An arginine on a helix sits amid the site addressed here, on an iron-sulfur cluster assembly accessory protein from Myxococcia. The binder is an antibody Fv. Every structure and binding outcome below is predicted by computation, and none is measured.

Target sequence: MPSITITGRAAKVMREQLQRRGTPQAKIRFGIRGGGCTGYSYLFEFEDKEPRDSDFVVVKDGVTVIVDPKSMRVVDGTEIDFETGIRGHGFRFNNPNVQDSCGCGESITF

Starting antibody: VH: EVQLVQSGAEVKKPGASVKVSCKASGYTFTDYFIYWVRQAPGQGLEWIGEIFPRAGDTNFNEKFKSRATLTVDTSTSTAYLELSSLRSEDTAVYYCARLTREAYWGQGTLVTVSS VL: DIQMTQSPSSLSASVGDRVTITCKASQNISFLLAWFQQKPGKAPKGLIRSASTLLSGVPSRFSGSGSGTDFTLTISSLQPEDFATYYCQQSFSDPLTFGQGTKVEIK

In silico complex, binder last:
Amino acid sequence: MPSITITGRAAKVMREQLQRRGTPQAKIRFGIRGGGCTGYSYLFEFEDKEPRDSDFVVVKDGVTVIVDPKSMRVVDGTEIDFETGIRGHGFRFNNPNVQDSCGCGESITF
Amino acid sequence: EVQLVQSGAEVKKPGASVKVSCKASGYTFTDYFIYWVRQAPGQGLEWIGEIFPRAGDTNFNEKFKSRATLTVDTSTSTAYLELSSLRSEDTAVYYCARLTREAYWGQGTLVTVSS
Amino acid sequence: DIQMTQSPSSLSASVGDRVTITCKASQNISFLLAWFQQKPGKAPKGLIRSASTLLSGVPSRFSGSGSGTDFTLTISSLQPEDFATYYCQQSFSDPLTFGQGTKVEIK
Repeated sequence: MPSITITGRAAKVMREQLQRRGTPQAKIRFGIRGGGCTGYSYLFEFEDKEPRDSDFVVVKDGVTVIVDPKSMRVVDGTEIDFETGIRGHGFRFNNPNVQDSCGCGESITF
Repeated sequence: EVQLVQSGAEVKKPGASVKVSCKASGYTFTDYFIYWVRQAPGQGLEWIGEIFPRAGDTNFNEKFKSRATLTVDTSTSTAYLELSSLRSEDTAVYYCARLTREAYWGQGTLVTVSS
Repeated sequence: DIQMTQSPSSLSASVGDRVTITCKASQNISFLLAWFQQKPGKAPKGLIRSASTLLSGVPSRFSGSGSGTDFTLTISSLQPEDFATYYCQQSFSDPLTFGQGTKVEIK
């Protein structure tokens, strides 16, 4: 089954951000938004709507992440982690399908 | 074992429609896109479109969008391609495929369009 | 539409040869490139997904590399069963498109 993994520290930060936003029951949408010549960039946003029937739903430590089926083709197997320290601060998306560091292995914060 | 088994060959006249079936087995049908691809004699591969069976979400090659219909029956794990207003250039082998994680192809369905 | 251009269109090789086929995309497609093998009268068979990931049951003599616009399929030691047509395919953007094919023939 196509799916993603969420680390405990990523889930903790997501939960904290949902509480700060005042929407502890909201979901987080993860996926890919349009790329043009530079490739894909990640979609990682709060989602107040219920998952559609076609969405993949992944739950970790009380946090719900939803992924649309077209995005899942690209992000299948990705680990969502959270990093602090001198190398960066924010969410990291470790996609095992990426062989070279040619894409946007970017850190994202809310 | 994952299998995609397609309906048999068809002979059609120009202007008719054809409906090709693709029965899937050996995996959870609702978790994966079904792709439709065709190959005219002596030619390469051409994507027609795709369907996500869980809710019937579709994406089409614009070339076919006005004439192609993709549907599924989740109770029988079967996907369907219907192509209308057939022309002689629609003569091809039509394939269904599941291409996520692993690649599985149906055996192909020859559709011949002739007057 | 993203155009996929394979080189060469055909080649002749002997059993045991190292064969290299290239695929160029008309724009950046990241790692979203698959390779397929097709023999006459048969459905395509998957070889590689995501540019370099070998599919189950595919011999280790097959390998893929590249990202962005330039991709390569390599057969390290050609076998008799490898004489076929090879296609690349991008899944970055609709419409999904295939290369025109590379026919590998016995010398």

H: and L: mark the antibody's heavy and light chains, each numbered sequentially. Target residues, such as that arginine, R73, have no prefix. Each mutant is compared with the baseline, the best design so far.

What does S to A at position L:52 do?

Prediction: The replacement is harmless, and the baseline stays. In CDR-L2, serine hydrogen-bonds to Q99, whereas alanine only rests against it. That bond appears dispensable.

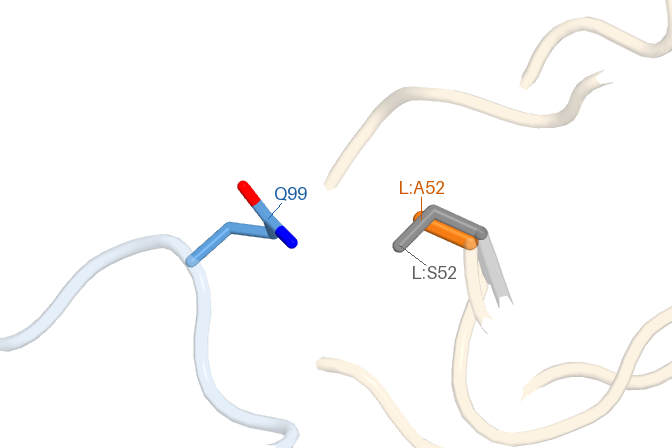
S to A at L:52 beside Q99, with old side chains gray, new ones orange and target residues blue. In every panel, a dashed line is a polar contact in that particular model; the discussion ignores those that don't recur across predictions.

What follows from Y to F at position H:35, F to Y at H:52 and R to I at L:49?

Prediction: Binding weakens greatly, and the baseline stays. H:Y35 loses the hydroxyl that bonds to R73, and framework residue L:R49 loses the group that bonds to N97. The ring at H:52, lying against S54, F56 and P69, gains a hydroxyl. No reliable bound arrangement emerges, so the cause is unresolved.

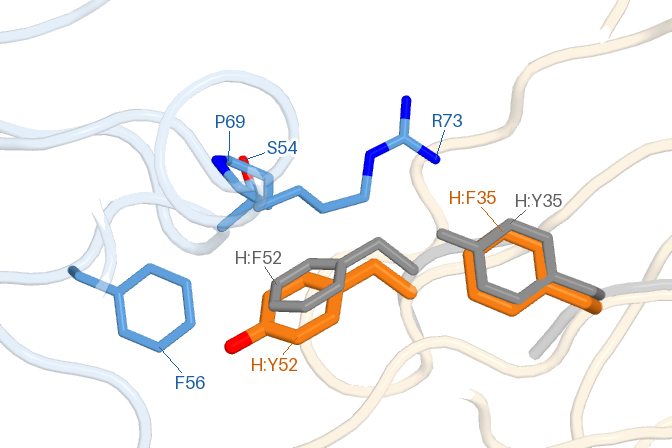
The H:35 and H:52 replacements, overlaid on the baseline complex, with S54, F56, P69 and R73.

How about D to N at position H:31, Y to W at H:35 and D to E at H:57?

Prediction: This mutant binds more tightly and becomes the baseline. H:N31 settles against M1, which aspartate only grazed. The longer H:E57 keeps the hydrogen bond to S54, and H:E50 gains a salt bridge to K70. H:W35 gives up the bond to R73, so the gain probably arises elsewhere, though no replacement is isolated.

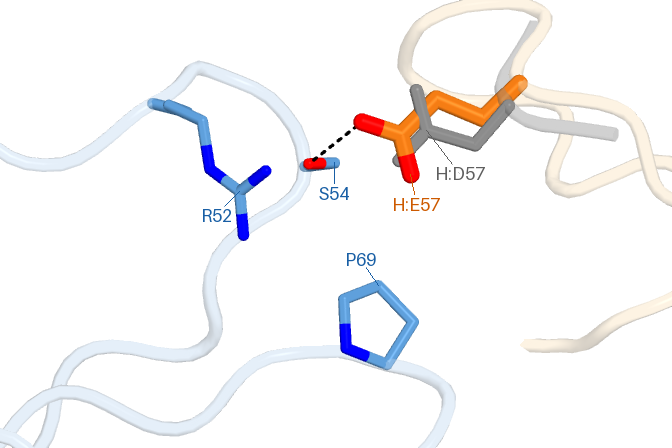
D to E at H:57, with R52, S54 and P69.

What happens with F to V at position H:52?

Prediction: Binding diminishes sharply, so phenylalanine stays. With valine, the complex has no dependable structure. A short, branched side chain probably cannot cover S54, F56 and P69 as this CDR-H2 ring does.

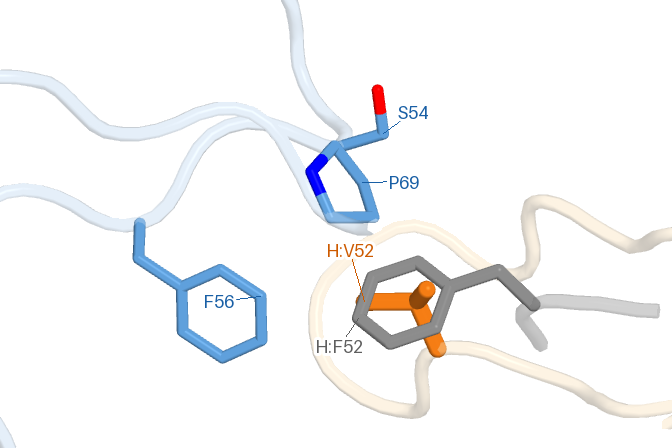
F to V at H:52, with S54, F56 and P69.

How do F to D at position L:31, S to A at L:50 and F to I at L:92 fare?

Prediction: They are very harmful together and are dropped. L:F31 lies against Y40, V74, N97 and V98, while aspartate instead bonds to the Q99 backbone. L:A50 nearly loses touch with N97, but L:I92 still meets G39. Trading a broad nonpolar surface for a charge at L:31 is a plausible cause.

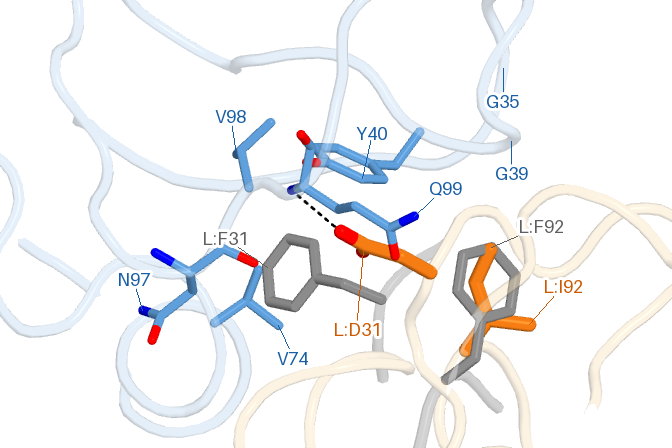
The L:31 and L:92 replacements, with G39, Y40, V74, N97, V98 and Q99.

What does F to G at position L:92 do?

Prediction: Binding is about unchanged, and the baseline stays. The CDR-L3 ring against G39 disappears, and the glycine backbone hydrogen-bonds to Y40. Bulk here seems optional.

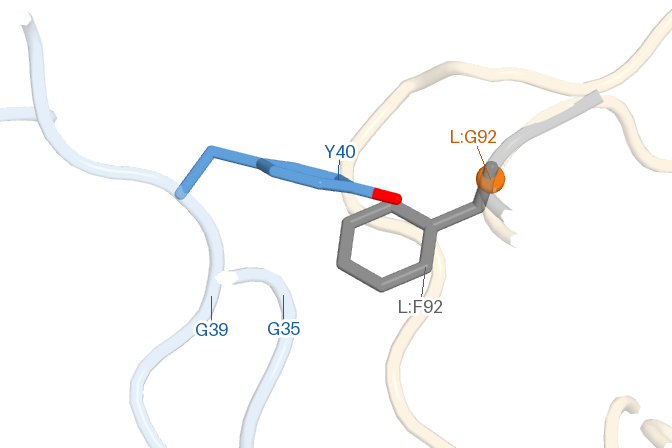
F to G at L:92, with G35, G39 and Y40.

What comes of W to Y at position H:35, T to I at L:53 and L to F at L:96?

Prediction: The mutant comes out ahead and becomes the baseline. H:Y35 restores the hydrogen bond to R73, and L:F96 presses against that arginine, which leucine hardly reached. Aromatic rings suit its flat, charged end. L:I53 adds contact with N97. K70 loses its salt bridges but gains a hydrogen bond from H:N59. Credit belongs to the set.

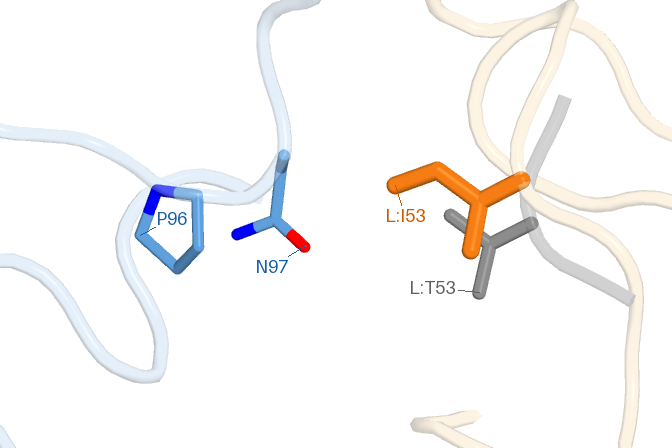
T to I at L:53, with P96 and N97.

How about Y to N at position H:32, F to N at L:31 and F to L at L:92?

Prediction: Binding is much weaker, and all are discarded. H:N32 loses tyrosine's contact with P2, and L:L92 only brushes G39 and Y40. L:N31 exchanges broad packing for a bond to the N97 backbone. Since L:92 tolerates glycine, the other lost rings are likelier causes.

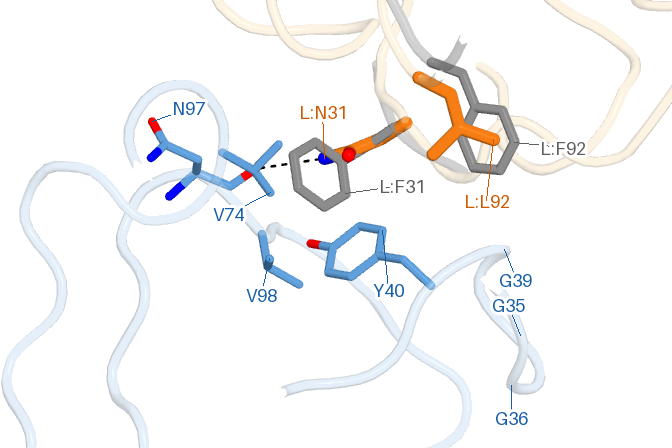
The L:31 and L:92 replacements, with G39, Y40, V74, N97 and V98.

What follows from N to D at position H:31, T to A at H:58 and T to P at H:100?

Prediction: The set is harmless but is not adopted. H:D31 keeps contact with F56 and adds P2, while H:E57 loses its bond to S54. Neither residue at H:58 steadily meets the target, and proline at H:100, like threonine, only skims R73.

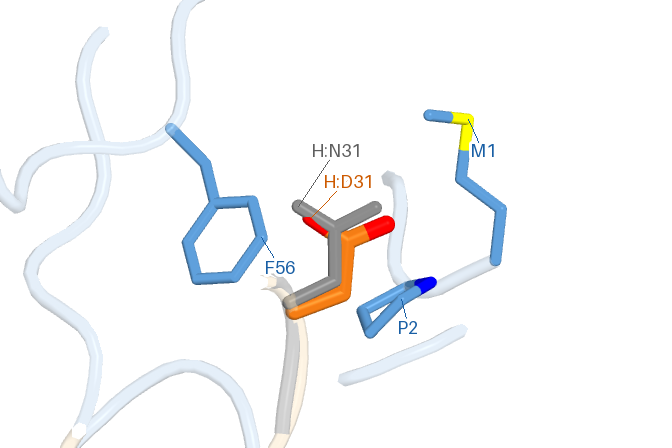
N to D at H:31, with M1, P2 and F56.

What happens with Y to F at position H:32, Y to F at H:35 and N to L at H:59?

Prediction: The mutant binds more weakly, leaving the baseline in place. H:F32 still lies against P2, but H:F35 cannot hydrogen-bond to R73, nor H:L59 to K70. Depriving these charged residues of polar partners may explain the loss.

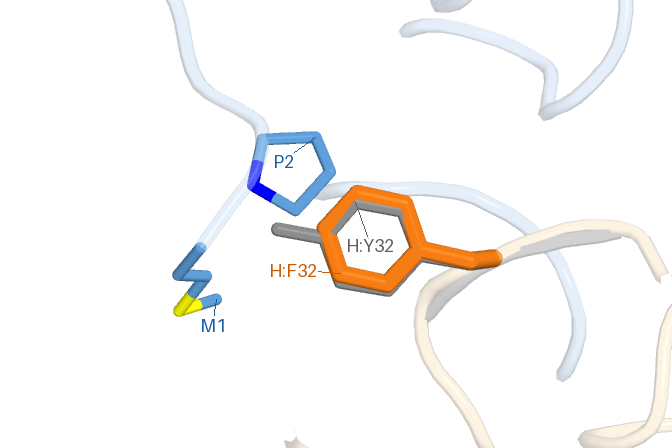
Y to F at H:32, with M1 and P2.

What does I to L at position L:53 do?

Prediction: Binding holds steady, and isoleucine stays. Both rest against N97, so the branching of this CDR-L2 side chain seems unimportant.

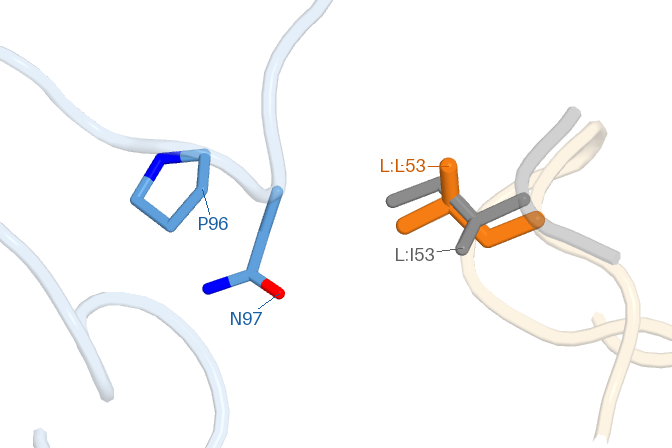
I to L at L:53, with P96 and N97.

How do F to Y at position H:33, L to F at L:32 and S to N at L:52 fare?

Prediction: This mutant comes out behind and is set aside. H:Y33 keeps the contacts with P69, K70 and R73, and L:F32 adds Y40 to V74. L:N52 touches Q99 without serine's hydrogen bond, a loss alanine tolerates. Neighboring L:F31 leaves N97, but the contacts offer no clear explanation.

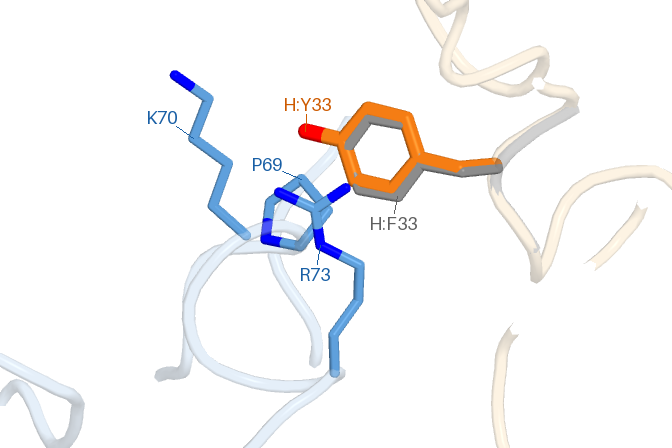
F to Y at H:33, with P69, K70 and R73.

What comes of T to H at position H:100?

Prediction: The replacement boosts binding and joins the baseline. Threonine in CDR-H3 scarcely reaches R73, whereas histidine fits against P2, R73 and D76 and hydrogen-bonds to D76. Its polar ring probably fills spare room while satisfying the carboxylate.

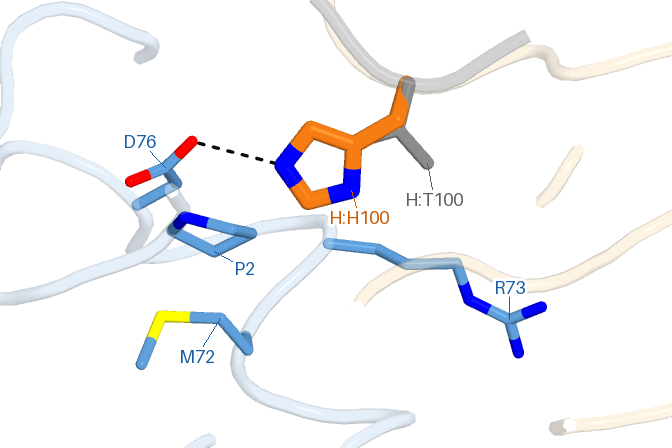
T to H at H:100, with P2, M72, R73 and D76.

What happens with R to G at position H:101?

Prediction: Binding barely changes, and arginine stays. Glycine surrenders the salt bridge, backbone hydrogen bond and packing at D76. Perhaps H:H100 already serves D76 adequately, or the water-exposed character typical of many salt bridges limits their value.

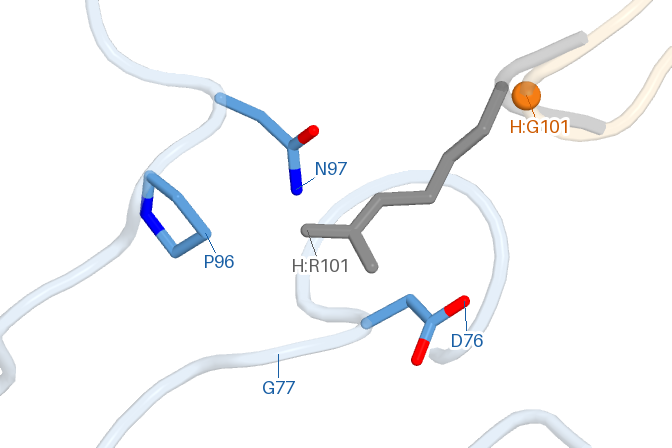
R to G at H:101, with D76, G77, P96 and N97.

How about E to V at position H:50, S to N at L:30 and F to Q at L:92?

Prediction: Binding weakens severely, and the baseline stands. Beforehand, H:E50 forms a salt bridge with R73, L:S30 bonds to the T38 backbone, and L:F92 grazes G39. The mutant has no trustworthy bound structure. Removing the charge opposite R73 is a likely cause, though untested alone.

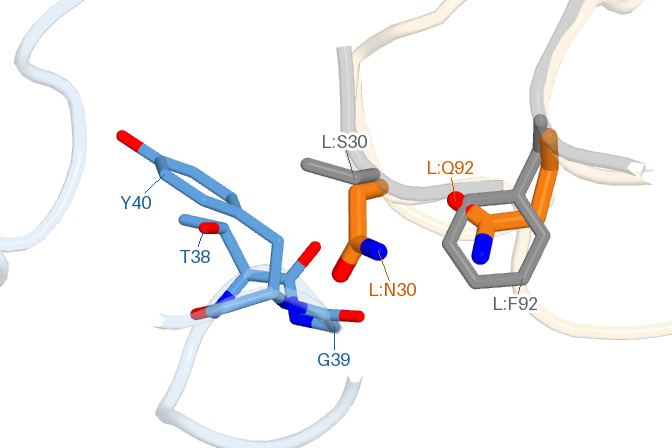
The L:30 and L:92 replacements, overlaid on the baseline complex, with T38, G39 and Y40.

The best design, predicted to bind far more tightly than the start, carries H:N31, H:E57, H:H100, L:I53 and L:F96.

Final antibody: VH: EVQLVQSGAEVKKPGASVKVSCKASGYTFTNYFIYWVRQAPGQGLEWIGEIFPRAGETNFNEKFKSRATLTVDTSTSTAYLELSSLRSEDTAVYYCARLHREAYWGQGTLVTVSS VL: DIQMTQSPSSLSASVGDRVTITCKASQNISFLLAWFQQKPGKAPKGLIRSASILLSGVPSRFSGSGSGTDFTLTISSLQPEDFATYYCQQSFSDPFTFGQGTKVEIK

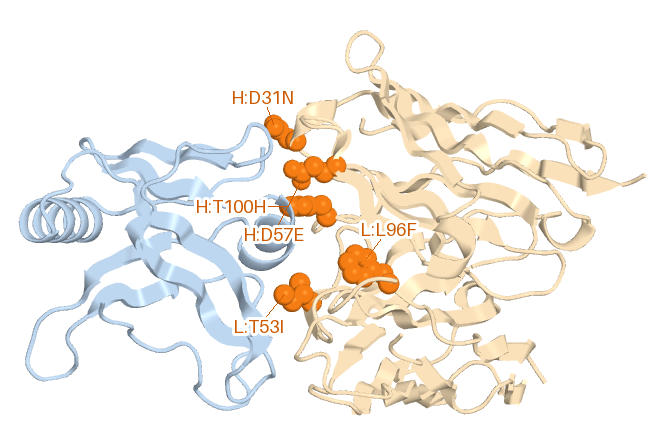
The final complex, target pale blue and antibody pale orange, with side chains changed from the start as orange spheres.

The predictions favor surrounding R73 with an acid at H:50, tyrosine at H:35 and phenylalanines at H:33 and L:96, with a hydrogen-bonding partner for K70 at H:59. These preferences come from combined replacements. The clearest evidence supports phenylalanine at H:52, covering S54, F56 and P69, and histidine at H:100, reaching P2, R73 and D76. Rings also appear preferable at L:31, beside N97 and V98, and at H:32, beside P2.

The predictions leave more freedom at L:52, L:53, L:92 and H:101. They argue against shrinking H:52 to valine and, less directly, against small polar residues at L:31 or nonpolar replacements for the polar partners of R73 and K70.